Engineer: How does an antibody hold a mostly helical surface where aromatic rings and aliphatic side chains lie among polar groups? It has to cover the greasy parts while leaving the polar ones with partners. The target is a mosquito glutathione transferase.

Target sequence: MIYLVDKYGKDDSLYPRDPQRRAVINQRLFFDMGTLYQRFADYYYPQMFEGAAENPDAYTKIGDALGFLECFLEGQTFVAGGDSLSLADLSLLASLTTFEVAGYDISEFKNVSAWYGRIQKIAPGADLNKSWAEAARPLFDKVKKQQ

Starting antibody Fv: VH: QVQLQQSGPGLVKPSGTLSLTCAVSGASFSHLVLYSWVRQSPGRGLEWIGGILFGAITFYSPSLKSRVTMSVDQPKNQFSLHLTSVTAADTAVYYCARHDFLGVYWGQGTLVTVSS VL: DIQLTQSPSSLSVSVGDRVTITCRASQATSNGVAWYQQKPGKAPKLLLYATSKLQSGVPSRFSGSGSGTDFTLTISSLQPEDFATYYCQHFSFQGFFGGGTKVEIK

Structure prediction before any mutation:
């Protein structure tokens, strides 16, 4: 019986030592930071921090990135494949929780939506993540757009 | 394996500037991350100094607001505290902290003494 | 800004006692408070967040409750490792701390 404890360095279960597993997990982590979350930030951050007007092209790119995530999850329980949770799932869960409190509707992405529901139930720190994200909702309410 | 390692001088002259840096290792998450500085002096409990959210939005304690700045160097995964015009009242153990979706992680603490 | 007043400032207790620590906010907060344990020479450790939610790895003898302005940390049966100072913090990006409660052996 394997217990998943919210301690990164103890048992490596979230980041297995196998190089092929790490390569996939690393690719998903880079996708989250360099593409998915970056496109979210490119749309929301100028409005939040600089008072900038909405950029519809940046909004569209968020949807395109979610489309890539939808593909990664085709036929997969976990975002990096395999049969167990990884750091990639935790990273992308944090992104999707942030998207949710920002008001971004992910319902058209069926694999992403199903994965999001599953991962929230089992990920260590999911309750903390949700509670912490809710503290950010007022910042995103200021950005609220009809679009 | 998330670890916060503090660095910076432990001795600062009165009217000088206290400068500390906190290096984060073992984590690549940059989402809803709050970087914070907290201090603790003898005869006082924990005192929140301020924080920086998303690497951009700063929150400073009103009592320190005129003297404090914080910054994040995201490529180096580091964040820093600068407190100007220090006096003996600023002598304390300074902690950095990172709050992310998995928890709150603390640096080892740095005793900073303000003395001539 | 939400200021927190913690009481009592210290407690003298025995192993097995039920311990209750109170945190009062200067104005109502729906975000609630976090609770920390700190031992001498160590950084604080998160016990509870959002008033009542237990951090991973924290024993179930720790619980939190409250709403509005009044929040409580309870240790149902004190263990030897629970002698420490406890702090509440507003669960917010502007998280002011309470003054602390030192729990000491009787």
């Amino acid at each position: 019986m394997i217990y998943l404890v919210d301690k990164y360095g103890k048992d490596d279960s979230l980041y297995p030592r196998d190089p092929q597993r790490r390569a996939v997990i690393n690719q998903r982590l880079f996708f989250d930071m360099g593409t998915l979350y970056q496109r979210f930030a490119d749309y929301y951050y100028p409005q939040m921090f600089e008072g900038a007007a909405e950029n519809p092209d940046a909004y569209t790119k968020i949807g395109d990135a979610l489309g890539f995530l939808e593909c990664f999850l085709e036929g997969q329980t976990f975002v990096a494949g395999g049969d167990s949770l990884s750091l990639a799932d935790l990273s992308l869960l944090a992104s999707l929780t942030t998207f949710e409190v920002a008001g971004y509707d992910i319902s058209e992405f069926k694999n992403v939506s199903a994965w999001y529901g599953r991962i929230q139930k089992i990920a260590p720190g999911a309750d903390l993540n949700k509670s912490w994200a809710e503290a950010a909702r007022p910042l995103f309410d200021k950005v609220k757009k009809q679009q | 394996q998330v670890q916060l390692q503090q660095s910076g001088p432990g001795l600062v002259k009165p009217s000088g500037t206290l400068s500390l840096t906190c290096a984060v290792s073992g984590a690549s998450f940059s989402h809803l991350v709050l970087y914070s500085w907290v201090r603790q002096s003898p005869g006082r409990g924990l005192e929140w100094i301020g924080g920086i959210l998303f690497g951009a939005i700063t929150f400073y304690s009103p009592s320190l607001k005129s003297r404090v700045t914080m910054s994040v160097d995201q490529p180096k995964n580091q964040f820093s505290l600068h407190l100007t015009s220090v006096t003996a009242a600023d002598t304390a153990v300074y902690y950095c902290a990172r709050h992310d979706f998995l928890g709150v992680y603390w640096g080892q603490g740095t005793l900073v003494t303000v003395s001539s | 800004d939400i200021q927190l007043t913690q009481s009592p400032s210290s407690l003298s207790v025995s192993v097995g006692d039920r311990v209750t620590i109170t945190c009062r906010a200067s104005q109502a907060t729906s975000n609630g408070v976090a609770w920390y344990q700190q031992k001498p020479g160590k950084a604080p450790k998160l016990l509870l967040y959002a008033t009542s939610k237990l951090q991973s790895g924290v024993p179930s003898r720790f619980s939190g409750s409250g709403s509005g302005t009044d929040f409580t940390l309870t240790i149902s049966s004190l263990q030897p490792e629970d002698f420490a100072t406890y702090y509440c913090q507003h669960f917010s990006f502007q998280g002011f701390f309470g003054g602390g409660t030192k729990v000491e052996i009787k």

Analyst: The structures and binding effects here are model predictions, not experimental findings. Numbering is sequential along each chain, and residues not marked heavy-chain or light-chain belong to the target. Each mutant builds on the working design and replaces it only if predicted to bind better.

Engineer: Is a mutant with phenylalanine in place of heavy-chain Ser28 and arginine in place of heavy-chain Ala56 worth synthesizing for tighter binding?

Analyst: Likely so: predicted binding improves, and both mutations enter the working design. The serine only grazes Met33, whereas the phenylalanine lies against Tyr8, Leu87 and Leu90. The arginine keeps alanine's contact with Phe49 and adds a salt bridge to Glu50. Nonpolar burial, charge pairing or both may outweigh heavy-chain His31's lost hydrogen bonds to Asp32 and Ser95.

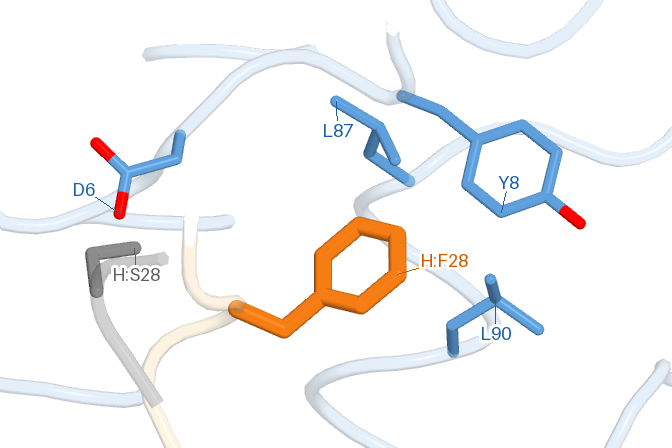
Phenylalanine (orange) in place of heavy-chain Ser28 (gray), with target Tyr8, Leu87 and Leu90 (blue). In every panel, a dashed line is a polar contact in that particular model; the description keeps to bonds found in a majority of the models.

Engineer: Is tryptophan in place of both light-chain Tyr49 and light-chain Phe91 harmful or helpful?

Analyst: Harmful, by prediction. The first tryptophan still covers Asp127, Leu128 and Ser131 but lacks tyrosine's hydrogen bond to the Leu128 backbone. The second gains a hydrogen bond to Ser131, while light-chain Lys53 loses its own. Larger rings may disturb this polar arrangement.

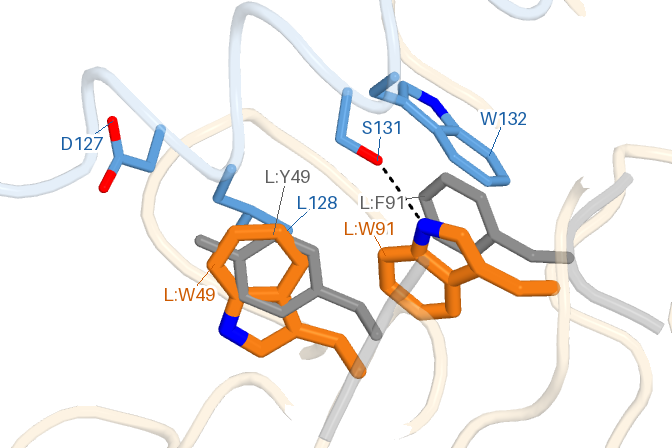
Tryptophans in place of light-chain Tyr49 and light-chain Phe91, with target Asp127, Leu128, Ser131 and Trp132.

Engineer: With tyrosine in place of light-chain Phe91 and tryptophan in place of light-chain Phe93, would the complex be more or less stable?

Analyst: Less stable, as modelled. The tyrosine keeps Ser131 and Trp132 but loses Leu128. The tryptophan keeps Trp132, Ala135 and Ala136 and also reaches Leu139. That extra reach apparently cannot repay the cost of fitting a hydroxyl or a wider ring.

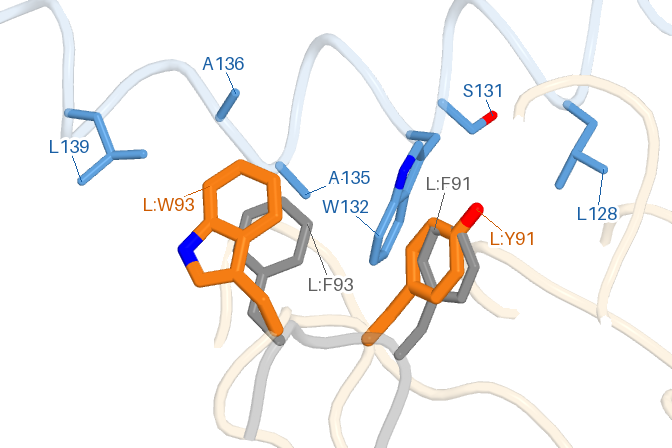
Tyrosine in place of light-chain Phe91 and tryptophan in place of light-chain Phe93, with target Leu128, Trp132 and Leu139.

Engineer: With asparagine in place of heavy-chain Gly26 and tyrosine in place of heavy-chain Phe29, would the antibody lose grip?

Analyst: No, its predicted grip stays about the same, so neither mutation is kept. Asparagine, like glycine, only skims the surface near Lys7, and tyrosine meets Met33 just as phenylalanine does.

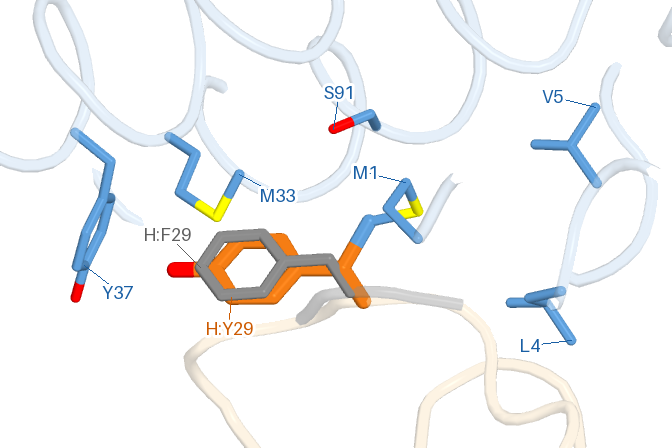
Tyrosine in place of heavy-chain Phe29, with target Met1, Met33 and Tyr37.

Engineer: In which direction does tyrosine in place of both heavy-chain Phe29 and heavy-chain Ser30 push binding?

Analyst: Upward, in the prediction, and both are kept. Heavy-chain Tyr29 touches Met1 as well as Met33. Where serine hardly reaches Ala94, heavy-chain Tyr30 rests against Ala94 and Trp132, and neighbouring heavy-chain His31 gains a hydrogen bond to Thr98. Since the previous mutant also carries heavy-chain Tyr29 without benefit, space filled by the added ring is a plausible explanation, though neither mutation appears alone.

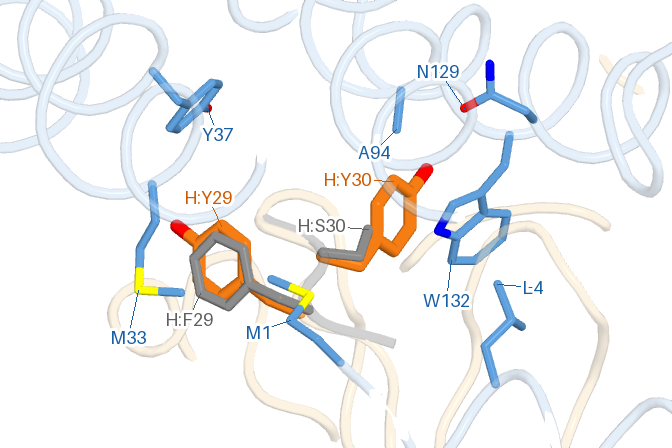
Tyrosines in place of heavy-chain Phe29 and heavy-chain Ser30, with target Met1, Met33, Ala94 and Trp132.

Engineer: Do phenylalanine in place of heavy-chain Tyr29 and serine in place of light-chain Lys53 make the antibody stickier?

Analyst: No, it is predicted to be less sticky. The ring moves from Met1 and Met33 to Leu4, Leu90 and Ser91, and heavy-chain Tyr30 leaves Ala94. The short serine loses lysine's hydrogen bond to Ser131. Either the rearranged loop or the missing bond could be responsible.

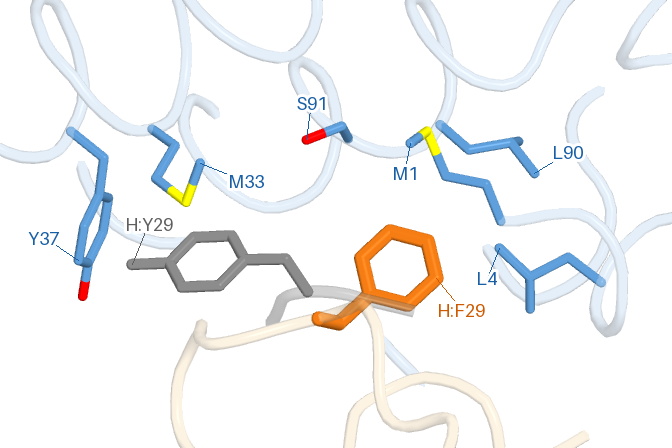
Phenylalanine in place of heavy-chain Tyr29, with target Met1, Leu4, Met33 and Leu90.

Engineer: Would glutamate in place of heavy-chain Phe101 and arginine in place of light-chain Phe91 be worth making?

Analyst: No, predicted binding is far worse. Glutamate gives up phenylalanine's contacts with Ala94 and Gly125 for a salt bridge to Lys7 and a hydrogen bond to Tyr8. Arginine hydrogen-bonds to Ser131 and the Leu128 backbone, and the antibody shifts on the target. These bonds probably cannot compensate for removing two rings and stripping water from two charges.

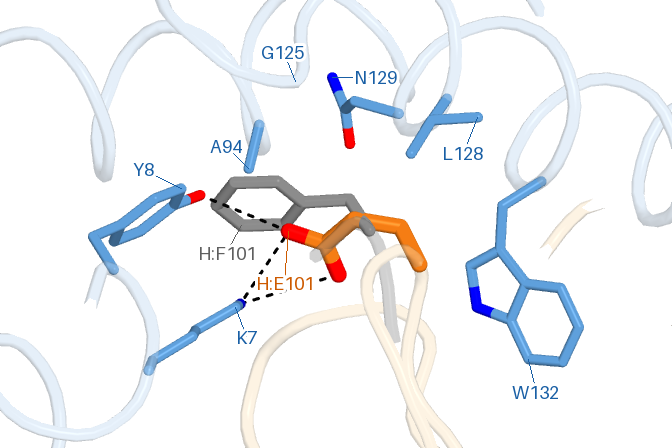
Glutamate in place of heavy-chain Phe101, with target Lys7, Tyr8, Ala94 and Asn129.

Engineer: Do isoleucine in place of heavy-chain Leu53 and arginine in place of light-chain Phe93 help or harm?

Analyst: They harm computed binding. Isoleucine reaches Trp132, where leucine only brushes Leu139. But arginine abandons phenylalanine's seat on Trp132, Ala135 and Ala136 and makes only glancing contact. That nonpolar patch seems ill suited to a flexible, charged side chain.

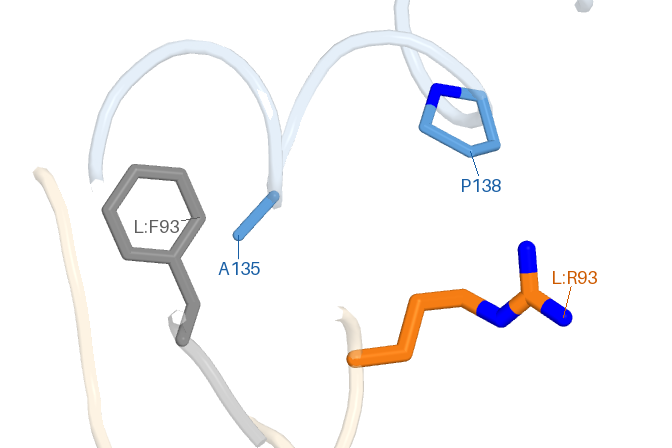
Arginine in place of light-chain Phe93, with target Ala135 and Pro138.

Engineer: Would glycine in place of heavy-chain Arg56 and leucine in place of light-chain Phe91 leave the complex more or less stable?

Analyst: Less stable, the model predicts. Glycine forfeits arginine's contacts with Tyr45 and Phe49 and its salt bridge to Glu50. Leucine withdraws from Leu128, Ser131 and Trp132. Both remove contact, so either could account for the decline.

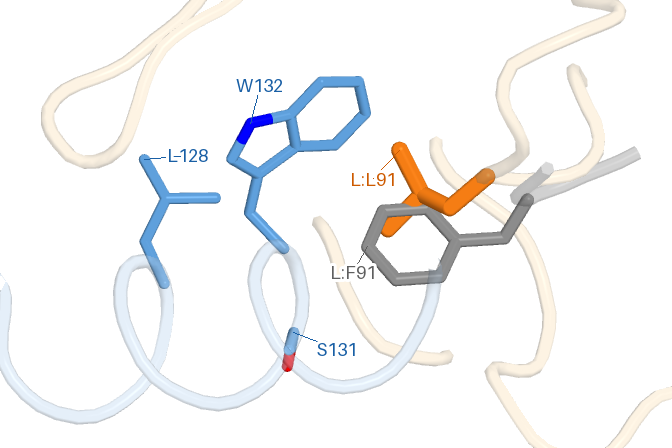
Leucine in place of light-chain Phe91, with target Leu128, Ser131 and Trp132.

Engineer: Would tryptophan in place of both heavy-chain His99 and light-chain Lys53 loosen the grip?

Analyst: Yes, the predicted grip loosens greatly. The first tryptophan keeps histidine's contact with Trp132 and adds Leu128. The second trades lysine's hydrogen bond to Ser131 for contact with Asp127. A bulky ring is probably a poor partner for that carboxylate, but the contacts do not fully explain so large a loss.

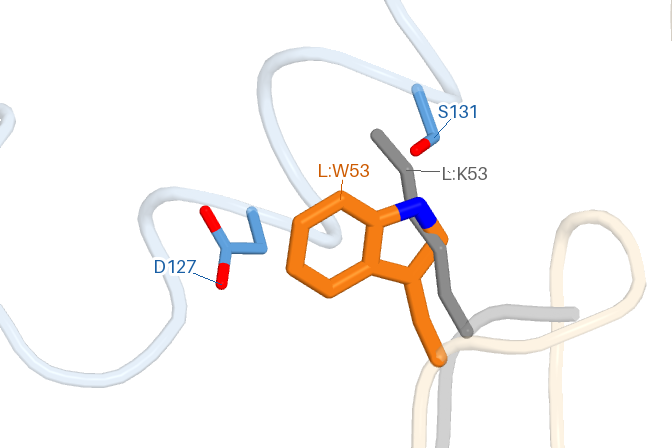
Tryptophan in place of light-chain Lys53, with target Asp127 and Ser131.

Engineer: Which way does binding move with leucine in place of heavy-chain Asp100 and phenylalanine in place of heavy-chain Tyr105?

Analyst: Downward, as computed. Leucine, like aspartate, scarcely meets Leu128, and phenylalanine loses tyrosine's contact with Lys7. Heavy-chain Phe28 also slips off Leu90 and Ser91, suggesting that these peripheral residues help position the neighbouring loop.

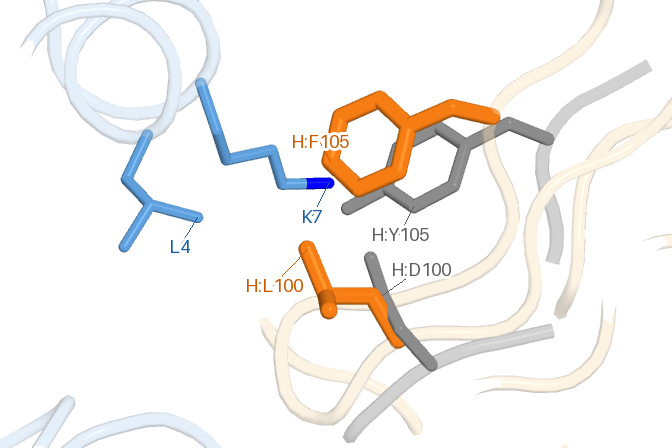
Leucine in place of heavy-chain Asp100 and phenylalanine in place of heavy-chain Tyr105, with target Leu4 and Lys7.

Engineer: Is the antibody stickier with phenylalanine in place of heavy-chain Tyr30 and lysine in place of light-chain Tyr49?

Analyst: No, far less sticky in the model. Phenylalanine keeps Ala94 but loses Trp132. Lysine still touches Leu128 but gives up Asp127, Ser131 and the backbone hydrogen bond, and light-chain Lys53 loses its bond to Ser131. That bond also vanishes in the earlier tryptophan mutant, so light-chain Tyr49 may help organize this edge.

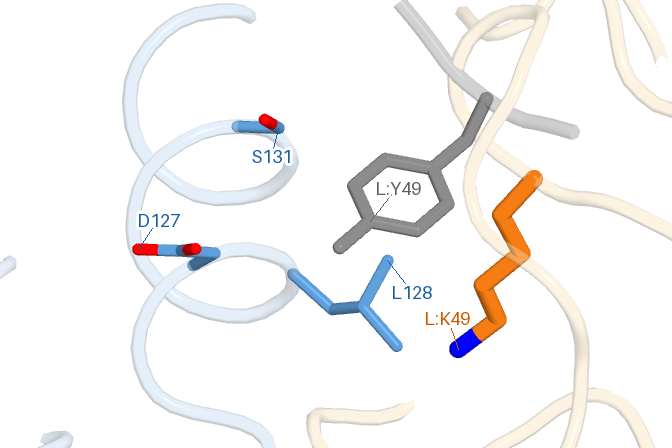
Lysine in place of light-chain Tyr49, with target Asp127, Leu128 and Ser131.

Engineer: Is a mutant with phenylalanine in place of heavy-chain Ile57 and leucine in place of light-chain Phe91 worth synthesizing?

Analyst: No, it is expected to bind worse. The new phenylalanine adds Tyr45 to the existing Phe49 contact, but leucine holds only Trp132, losing Leu128 and Ser131. Heavy-chain Leu32 also loses its backbone hydrogen bond to Trp132. Again, leucine seems unable to span what the flat ring covers.

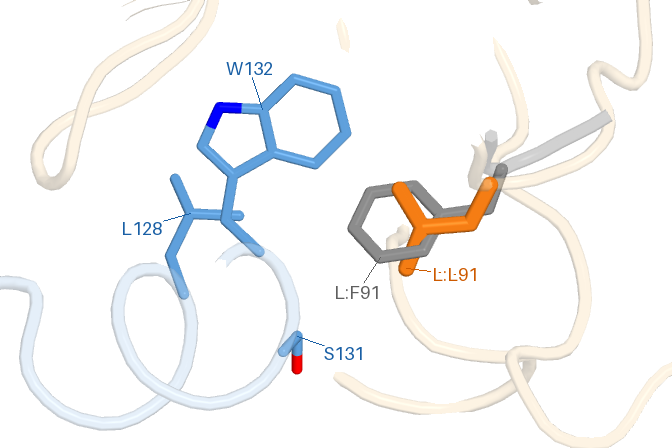
Leucine in place of light-chain Phe91, with target Leu128, Ser131 and Trp132.

Engineer: Are threonine in place of heavy-chain Phe101 and tyrosine in place of heavy-chain Gly103 harmful or helpful?

Analyst: Harmful, according to the prediction. Threonine makes a backbone-to-backbone hydrogen bond with Asn129 but loses Ala94 and Gly125, while tyrosine, like glycine, hardly engages Leu128. Heavy-chain Tyr30 leaves Ala94 too, as in the glutamate mutant, so the missing ring may support the packing around it.

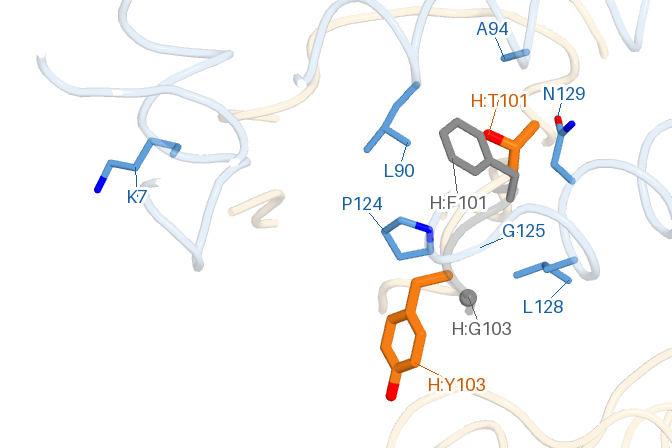
Threonine in place of heavy-chain Phe101 and tyrosine in place of heavy-chain Gly103, with target Ala94, Leu128 and Asn129.

Engineer: How would stability change with isoleucine in place of heavy-chain Gly26 and aspartate in place of heavy-chain His99?

Analyst: The modelled complex is much less stable. Isoleucine, like glycine, only skirts the target's N-terminus. Aspartate still meets Trp132, but a carboxylate probably suits that ring less than histidine does. Heavy-chain Tyr29 also loses Met33 and heavy-chain Tyr30 loses Ala94, which either mutation might cause.

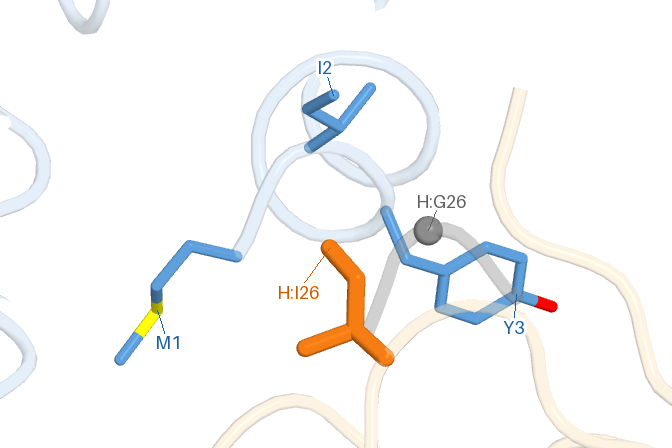
Isoleucine in place of heavy-chain Gly26, with target Met1, Ile2 and Tyr3.

Engineer: With leucine in place of heavy-chain Ile57 and glycine in place of light-chain Ser92, would the antibody lose grip?

Analyst: No, its predicted grip tightens, and both join the working design. Leucine keeps Phe49 and adds Leu139. Glycine, like serine, makes little contact, but light-chain Asn31 now meets Ala135. Different branching or a more flexible loop may improve the fit, even though heavy-chain Arg56 loses its salt bridge to Glu50.

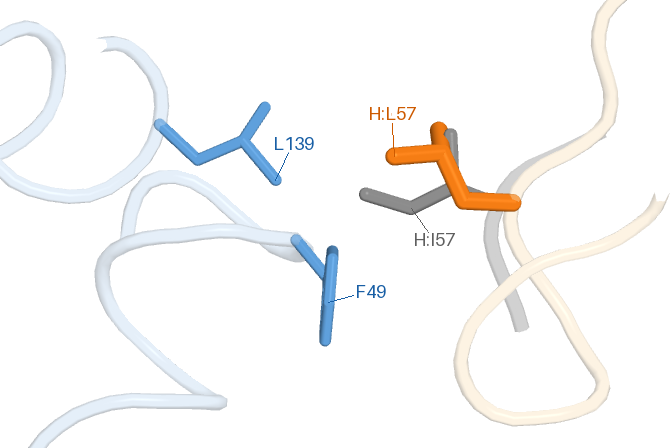
Leucine in place of heavy-chain Ile57, with target Phe49 and Leu139.

Engineer: In which direction do proline in place of heavy-chain Gly103 and arginine in place of light-chain Lys53 push binding?

Analyst: Sharply downward, by prediction. Proline loses glycine's faint contact with Leu128. Arginine exchanges the Ser131 hydrogen bond for a salt bridge to Asp127 and contact with Leu128. The antibody shifts, and heavy-chain Phe28 and heavy-chain Phe101 both leave Leu90. Proline's rigid backbone or the new charge pair may draw it out of position.

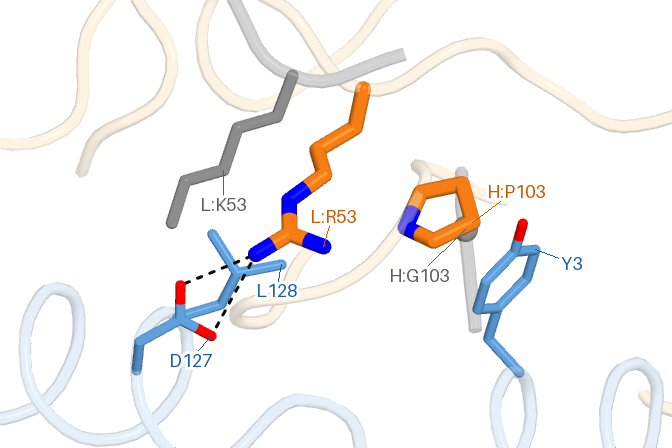
Proline in place of heavy-chain Gly103 and arginine in place of light-chain Lys53, with target Tyr3, Asp127 and Leu128.

Engineer: Which design comes out best overall?

Analyst: The one with heavy-chain Phe28, Tyr29, Tyr30, Arg56 and Leu57, plus light-chain Gly92. It is predicted to bind far better than the start, with a confidently modelled interface.

Final sequence: VH: QVQLQQSGPGLVKPSGTLSLTCAVSGAFYYHLVLYSWVRQSPGRGLEWIGGILFGRLTFYSPSLKSRVTMSVDQPKNQFSLHLTSVTAADTAVYYCARHDFLGVYWGQGTLVTVSS VL: DIQLTQSPSSLSVSVGDRVTITCRASQATSNGVAWYQQKPGKAPKLLLYATSKLQSGVPSRFSGSGSGTDFTLTISSLQPEDFATYYCQHFGFQGFFGGGTKVEIK

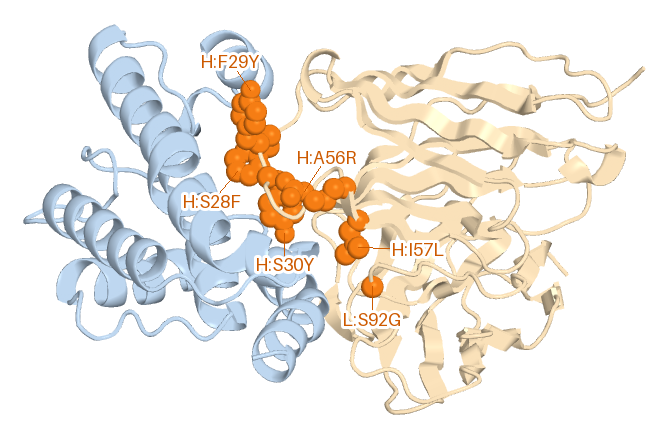
The final complex, with the target pale blue, the antibody pale orange and the mutated side chains as orange spheres.

Engineer: So what does this target want from a binder?

Analyst: The predictions favor broad aromatic and aliphatic coverage, though paired mutations leave individual contributions uncertain. Rings suit heavy-chain position 28 against Tyr8, Leu87 and Leu90, heavy-chain 29 against Met33, and heavy-chain 30 and 101 around Ala94. Heavy-chain Phe54, Arg56 and Leu57 cover the target's Phe49, with the leucine extending to Leu139.

Trp132 is the hub, surrounded by heavy-chain Tyr30, Leu32, Leu34 and His99 and by phenylalanines at light-chain 91 and 93. At the polar edge, the predictions favor light-chain Tyr49 hydrogen-bonded to the Leu128 backbone and light-chain Lys53 to Ser131.

They disfavor new charges around Trp132, larger or smaller replacements for those light-chain rings, and proline or bulk at heavy-chain Gly103. Nor do they reward a new salt bridge or hydrogen bond that comes at the expense of established packing.